# Tuning a minibinder against a green algal C2 domain protein

The target was a C2 domain-containing protein from Chlorophyta, the green algae, though the sequence used may represent just one domain of it. The site lay along the edge of a β-sheet, taking in the neighbouring sheet face and the target's C-terminal tail.

Target sequence: MTDLKKLGSGPHELRVEVNCCNVKKIDLKFYGIEKPTCKVVLTYKDQKYESATLPGLDPTWEEEFVFCVDDYENDKVSAVFYMGDQKLGDEQHFALNKLLRGKQTFKGLIVPGGKADFMFTALNFGEEKAEEENDAFMDFL

The starting minibinder had 64 residues, forming two helices, a loop and a short strand. Its strand paired with the sheet edge while its second helix lay across the face.

Starting binder: QEERRRRREEARRMKERFYRRAMRFYNLLKKNGIVLSSREISRLLRAFWDEYDDDYFEFELVLN

In silico complex, binder last:
Amino acid sequence: MTDLKKLGSGPHELRVEVNCCNVKKIDLKFYGIEKPTCKVVLTYKDQKYESATLPGLDPTWEEEFVFCVDDYENDKVSAVFYMGDQKLGDEQHFALNKLLRGKQTFKGLIVPGGKADFMFTALNFGEEKAEEENDAFMDFL
Amino acid sequence: QEERRRRREEARRMKERFYRRAMRFYNLLKKNGIVLSSREISRLLRAFWDEYDDDYFEFELVLN
């Protein structure tokens, strides 16, 4: 068990919610796929989580995974999407130093054939500054 | 060169429109005392984002 007193107040944890993807633009006929499935594998250092393998091209997982974080300034979490045994695109990387302490960050990303999304929450790590991008957007409106 | 510039401008405009609409709606709900769960927020943002299916863009949106 990590000594949380050495890391400050509370555990340094990254919550990752794996919500859904839509990859309906995949050419199943070209790839010879009859019953497509989707899975997401998340990795942070030696910590690894896999989503359920769900049928179709637009599954909804709504799964949550928690990583123990130690060097958020230099670390990143990685995600790989799979369709069957095949990787769907390249490994995706998300730098932790962009996350704000205690805030949720919605990440919309492009994957081959479509879109996917995650929600990141930095628990007890990250910068304490206000949401500058949201504030700028609100002023922009 | 010209094509590359045009595509960057279009992507920026679409991203700005998405942010404006999504955040306006989110803030309206919040102002009226409607508190959304993480899942509800994700579904909402995804619904707005899916309106831009033909011209993909990536984004990060920090929520308070």

All structures and outcomes here are model predictions, and experiments might show something different. Each round mutated the baseline, the best design up to that point. Residues in headings belong to the binder, and target residues are identified as such.

## Round 1: proline in place of Lys15, asparagine in place of Glu58, methionine in place of Leu61

Lys15, in the first helix, had no lasting contact. Glu58, in the loop, formed a salt bridge with target Lys107 and lay against target Leu109 and Ile110. Leu61, in the strand, paired backbones with target Phe106.

The combination was predicted to be strongly deleterious, and no reliable binding pose emerged. Proline may have disrupted the helix, but blame could not be assigned to one mutation.

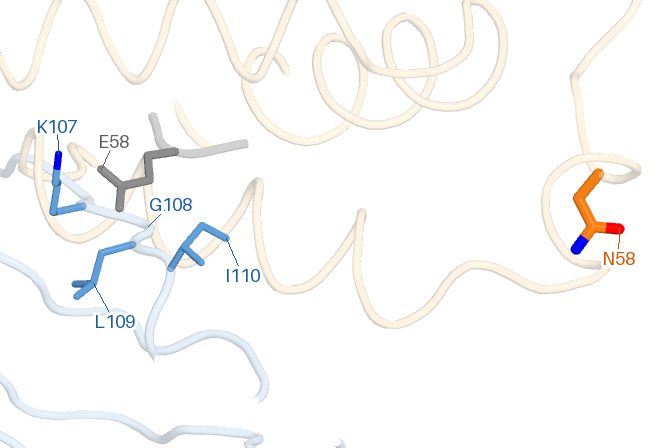
Asparagine in place of Glu58, overlaid on the earlier pose near target Lys107, Leu109 and Ile110, with the old side chain gray, the new one orange and target residues blue. These views use one predicted model apiece and draw its polar contacts as dashes; the text follows the consensus of the predictions, so the two can differ.

## Round 2: methionine in place of Arg24, phenylalanine in place of Arg46

Arg24, in the first helix, had no regular partner. Arg46, in the second, touched target Lys115 and made a salt bridge with target Asp117.

The prediction was neutral, so the baseline stayed. In a shifted pose, Phe46 covered target Cys20 through Asn22 and Lys115 through Asp117, while Met24 remained unengaged. Broader packing may have offset the lost charge pair.

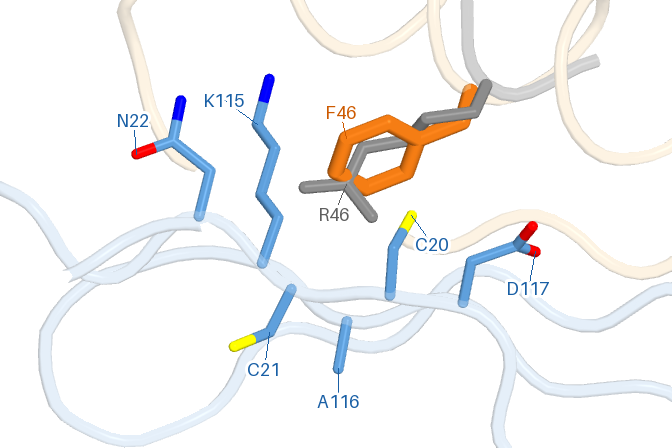
Phenylalanine in place of Arg46, with target Cys20 through Asn22 and Lys115 through Asp117.

## Round 3: leucine in place of Ile41, leucine in place of Phe59

Ile41, in the second helix, rested on target Met119. Phe59, in the strand, packed against target Phe106 and paired backbones with target Gly108.

These mutations were predicted to be severely deleterious, leaving the binder's placement uncertain. Glycine leaves room for a flat ring to settle over the sheet, which leucine might fill poorly.

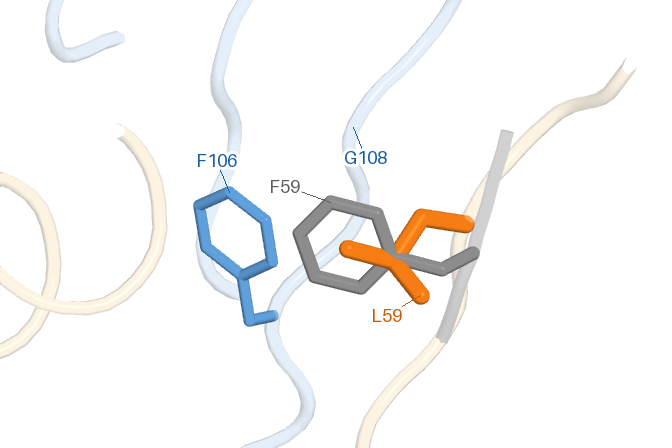
Leucine in place of Phe59, beside target Phe106 and Gly108.

## Round 4: leucine in place of Arg20, isoleucine in place of Leu45, phenylalanine in place of Asn64

Arg20 touched Leu141 in the target's tail, and Leu45 sat on target Phe106. The binder's terminal Asn64 only grazed target Lys103 and Glu131.

A strongly deleterious effect was predicted. With no dependable pose, contacts offered no explanation.

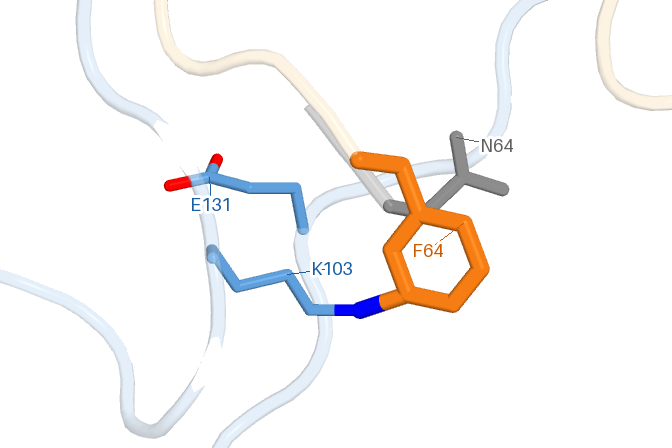
Phenylalanine in place of Asn64, near target Lys103 and Glu131.

## Round 5: leucine in place of Tyr19, aspartate in place of Glu60

Tyr19, in the first helix, leaned on Phe137 in the target's tail. Glu60, in the strand, formed a salt bridge with target Lys107.

The pair was predicted to be strongly beneficial, and both mutations entered the baseline. Asp60 kept the salt bridge and packed against target Thr105, while Leu19 had no persistent contact. Binder Arg20 reached target Phe140, but Glu58 lost its salt bridge. The shorter acid may have fitted the sheet more snugly, although the contacts hardly explained so large a gain.

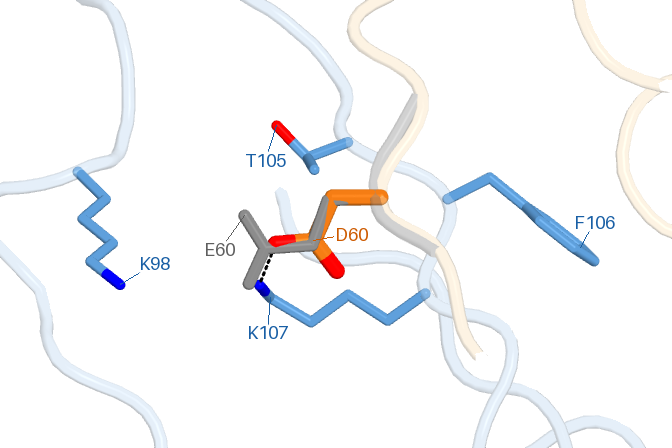
Aspartate in place of Glu60, with target Thr105, Phe106 and Lys107.

## Round 6: serine in place of Glu58, phenylalanine in place of Leu63

Glu58 lay against target Ile110. Leu63, near the strand's end, paired backbones with target Gln104 and touched target Met119.

This variant came out as strongly deleterious in the prediction. Ser58 only skimmed the target, while Phe63 kept its backbone pairing and met target Phe106, Met119 and Ala136. The pose shifted, and binder Arg43 lost its salt bridge to target Glu62. A weaker loop contact or a crowding ring could have been responsible.

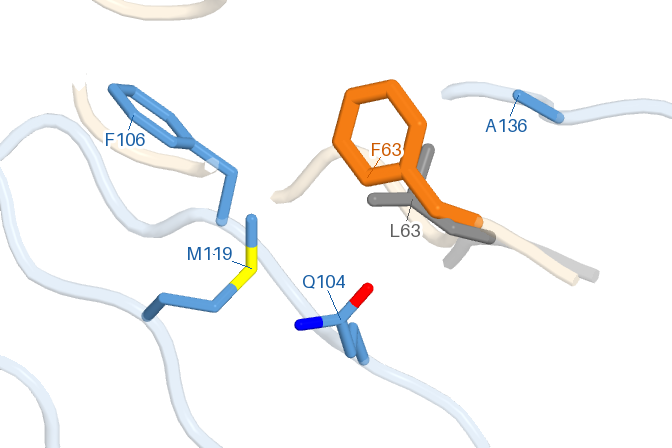
Phenylalanine in place of Leu63, among target Gln104, Phe106, Met119 and Ala136.

## Round 7: valine in place of Leu19, glutamine in place of Ser42, tyrosine in place of Leu63

Leu19 had no regular partner, Ser42 in the second helix touched target Phe106, and Leu63 paired with target Gln104.

The modelled effect was strongly deleterious. The binder adopted a different pose, with Val19 against the target's tail, Gln42 hydrogen-bonded to the backbone of target Ala136, and Tyr63 disengaged. Tail contacts apparently could not replace the original arrangement.

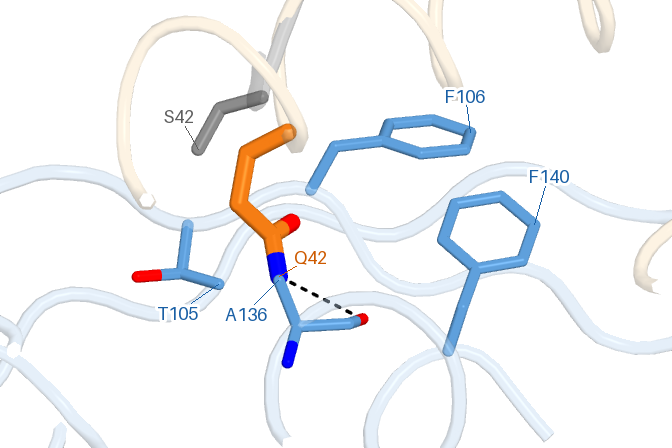
Glutamine in place of Ser42, with the old binder overlaid on the new pose near target Phe106, Ala136 and Phe140.

## Round 8: glutamate in place of Arg12, isoleucine in place of Leu45

Arg12, in the first helix, made no lasting contact, whereas Leu45 packed against target Phe106.

Together they were predicted to be neutral and were not kept. Glu12 stayed free and Ile45 still met target Phe106, so either hydrophobic isomer seemed adequate. That made Ile45 a less likely sole cause of the round 4 result.

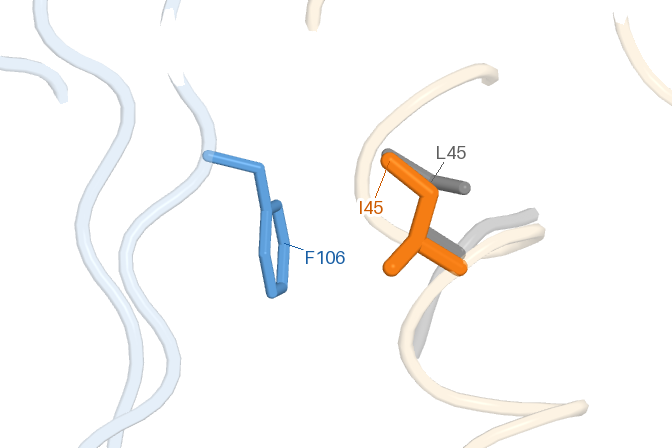
Isoleucine in place of Leu45, against target Phe106.

## Round 9: threonine in place of Ile41, serine in place of Arg43, alanine in place of Leu61

Ile41 touched target Met119, Arg43 formed a salt bridge with target Glu62, and Leu61 paired with target Phe106.

Predictions marked the trio as heavily deleterious, with no trustworthy pose. Shrinking two hydrophobic side chains while removing a charge pair probably took away too much support.

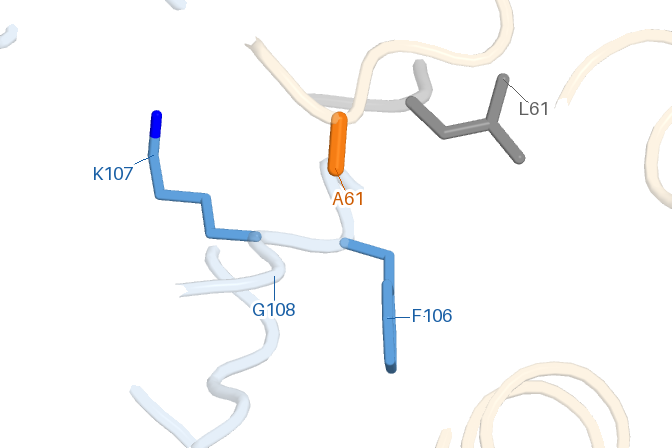
Alanine in place of Leu61, overlaid on the earlier pose beside target Phe106, Lys107 and Gly108.

## Round 10: asparagine in place of Ser42, histidine in place of Arg46, glutamate in place of Asp54

Ser42 touched target Phe106. Arg46 packed against target Cys20 and Lys115 and bridged to target Asp117. Asp54, in the loop, had no fixed partner.

The set was predicted to be deleterious. Asn42 hydrogen-bonded to target Glu17 and Asn19, and Glu54 formed a salt bridge with target Lys25, but His46 held target Asp117 by only a hydrogen bond. The new polar contacts may not have repaid the cost of shedding water and losing arginine's charge pair.

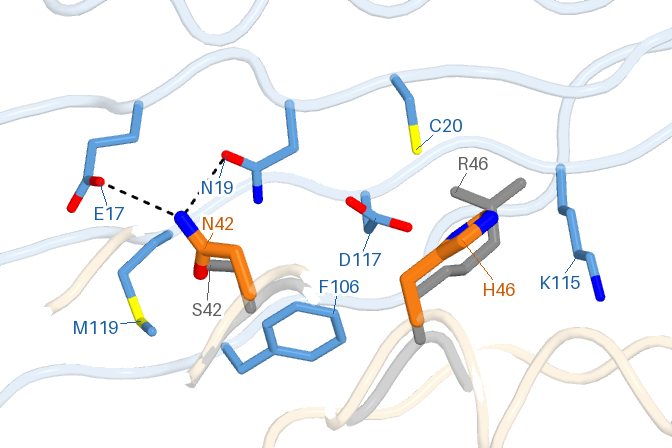
Histidine in place of Arg46 and asparagine in place of Ser42, near target Glu17, Asn19, Cys20, Phe106 and Asp117.

## Round 11: histidine in place of Arg43, glutamine in place of Asp54

Arg43 supplied a salt bridge to target Glu62, while Asp54 lacked a lasting contact.

The computed outcome was strongly deleterious, and the binder could not be placed reliably. Histidine is shorter and mostly uncharged, so losing the salt bridge was a plausible cause, as with serine in round 9.

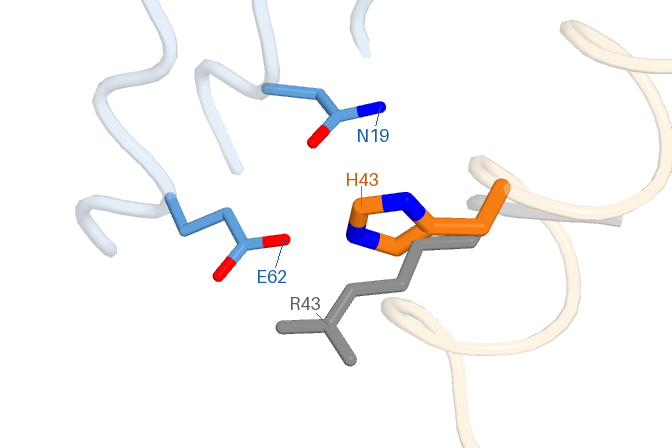
Histidine in place of Arg43, overlaid on the earlier pose near target Asn19 and Glu62.

## Round 12: lysine in place of Arg39, glycine in place of Arg46

Arg39, in the second helix, held target Glu62 through a salt bridge and a backbone hydrogen bond. Arg46 spanned target Cys20, Lys115 and Asp117.

Both together were predicted to be deleterious. Lys39 merely rested on target Glu62, and Gly46 scarcely reached the target. Since phenylalanine had been tolerated at position 46, lost bulk probably mattered, and glycine also tends to loosen helices.

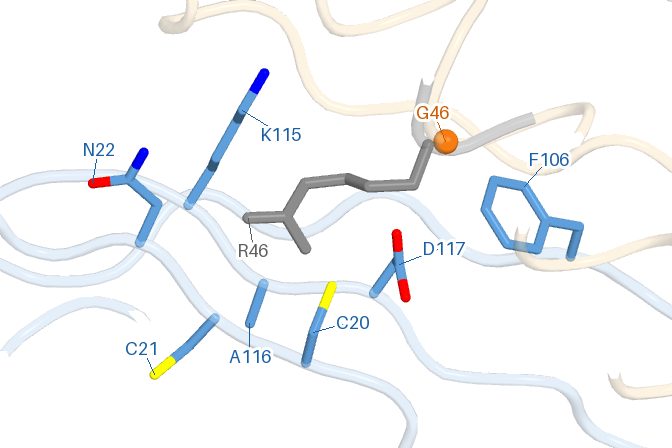
Glycine in place of Arg46, with target Cys20, Phe106, Lys115 and Asp117.

## Round 13: asparagine in place of Arg39, isoleucine in place of Leu61

Arg39 was bonded to target Glu62, and Leu61 paired backbones with target Phe106.

The predicted effect was neutral, leaving the baseline unchanged. Asn39 kept only packing against target Glu62, and Ile61 preserved the pairing. Either the Arg39 salt bridge was dispensable or isoleucine, which suits strands, compensated for it.

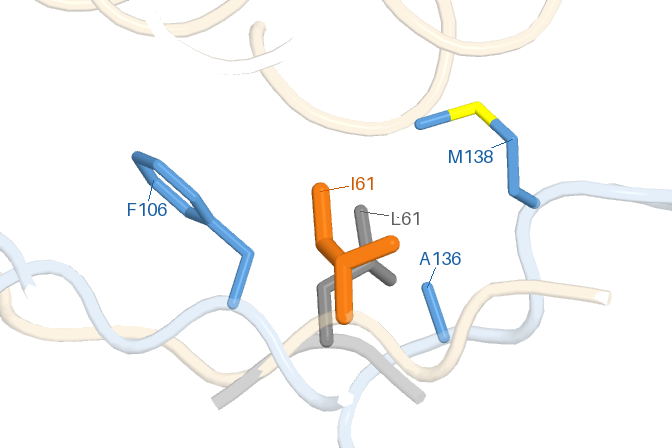
Isoleucine in place of Leu61, near target Phe106, Ala136 and Met138.

## Round 14: glutamine in place of Arg24, leucine in place of Ser42, isoleucine in place of Leu61

Arg24 now touched target Leu141. Ser42 contacted target Phe106, the same residue whose backbone paired with Leu61.

This combination was predicted to be beneficial, and all three mutations joined the baseline. Gln24 had no lasting contact, but Leu42 spread across target Asn19, Phe106 and Asp117. Ile61 added packing against Ala136 and Met138 in the target's tail. In the shifted pose, binder Lys15 and Leu19 also reached target Asp135. Fuller hydrophobic packing and a better-held tail were likely reasons, though no mutation was tested alone.

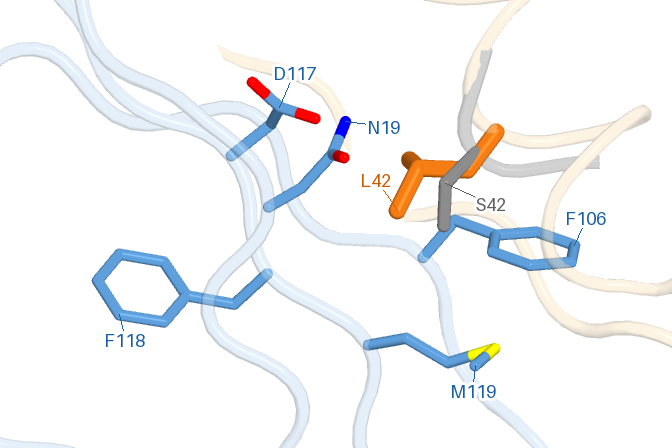
Leucine in place of Ser42, among target Asn19, Phe106 and Asp117.

## Round 15: glutamate in place of Arg12, methionine in place of Leu42, phenylalanine in place of Ile61

Arg12 was free, Leu42 covered target Asn19, Phe106 and Asp117, and Ile61 packed against target Ala136 and Met138.

A deleterious result was predicted. Glu12 stayed free, and Met42 traded target Asp117 for Glu17 and Met119. Phe61 kept its backbone pairing but lost the tail packing, and the first helix released target Asp135 as the pose moved. The ring may have been too bulky for the tail to settle alongside.

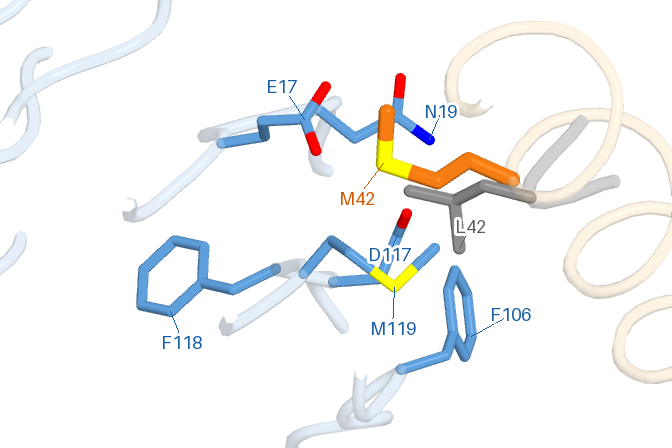
Methionine in place of Leu42, near target Glu17, Asn19, Phe106 and Met119.

## Round 16: serine in place of Glu58, phenylalanine in place of Ile61

Glu58 packed against target Leu109 and Ile110 and hydrogen-bonded to the latter's backbone. Ile61 touched target Ala136 and Met138.

The pair proved strongly deleterious in the model. Ser58 kept the hydrogen bond without the packing. Phe61 again missed the tail, and the contacts with target Asp135 disappeared. Losses at the loop and tail probably added up.

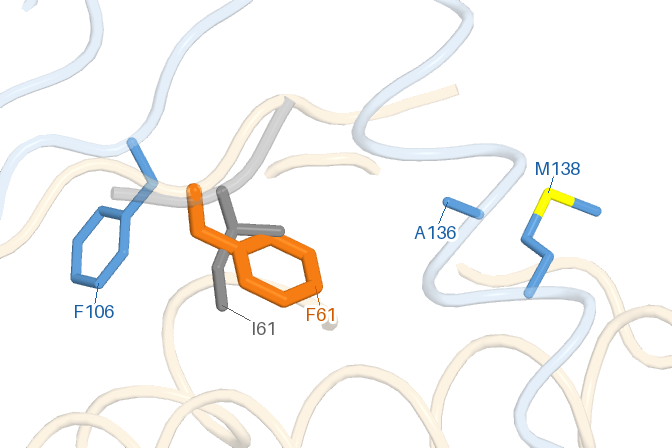
Phenylalanine in place of Ile61, with target Phe106, Ala136 and Met138.

## Round 17: arginine in place of Gln24, serine in place of Glu58

Gln24 had no regular partner, while Glu58 lay along target Leu109 and Ile110.

These mutations were predicted to be highly deleterious. Arg24 made no lasting contact, and Ser58 only brushed the target. Arginine had occupied position 24 in earlier baselines, so suspicion fell on serine, which seemed too short to pack here.

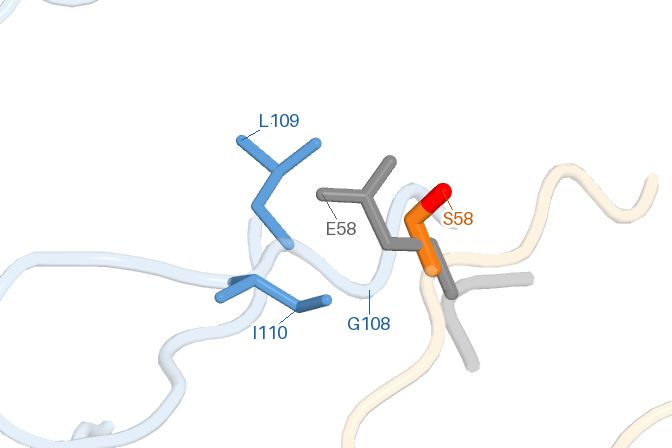
Serine in place of Glu58, beside target Gly108, Leu109 and Ile110.

## Round 18: glutamate in place of Arg12, phenylalanine in place of Ile61, phenylalanine in place of Leu63

Arg12 remained free. Ile61 and Leu63 both packed against target Met138, with Ile61 also touching target Ala136 and Leu63 touching target Phe106.

The prediction was strongly deleterious. Glu12 grazed target Phe140. Both rings kept their backbone pairing and touched target Ala136, but neither held target Met138, and the shifted binder lost target Asp135. Aromatic bulk probably displaced the tail.

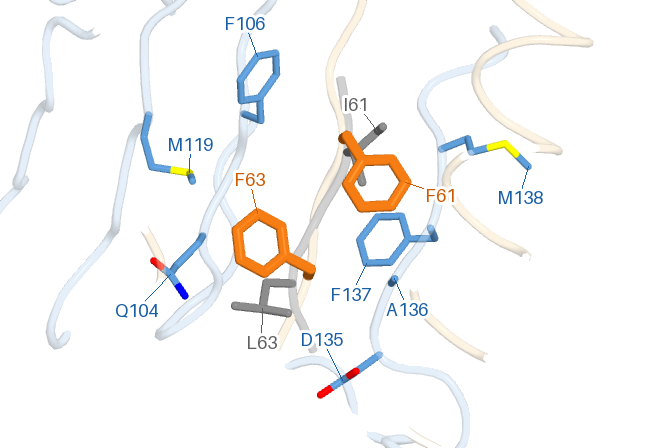
Phenylalanine in place of both Leu63 and Ile61, near target Gln104, Phe106, Met119, Ala136 and Met138.

## What this target wants from a binder

The best design came from round 14. It had leucine in place of Tyr19 and Ser42, glutamine in place of Arg24, aspartate in place of Glu60 and isoleucine in place of Leu61. Its modelled interface was confident, and it was predicted to be far better than the start.

Final binder: QEERRRRREEARRMKERFLRRAMQFYNLLKKNGIVLSSREILRLLRAFWDEYDDDYFEFDIVLN

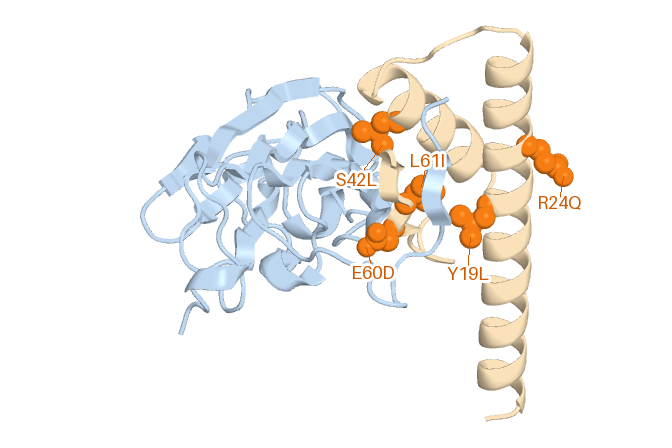
The final complex, with the target pale blue, the binder pale orange and side chains that differ from the start as orange spheres.

The predictions favored a binder strand paired on both sides. Binder Phe59, Ile61 and Leu63 bonded to the backbone of target Gly108, Phe106 and Gln104, while Asp60, Val62 and Asn64 bonded to the target's tail. Target Phe106 and Met138 anchored a hydrophobic cluster that suited aliphatic side chains at binder positions 41, 42, 45, 61 and 63. Binder Phe59 and Trp49 added rings over target Gly108, although Trp49 was never varied.

Around that core, the predictions favored a long glutamate at binder position 58, aspartate at 60 facing target Lys107, arginine at 43 facing target Glu62, and a large side chain at 46. They disfavored aromatic rings at 61 and 63, polar amides at 42, shorter residues at 58 and loss of the charge at 43. Because mutations always came in groups, each of these preferences remains an inference.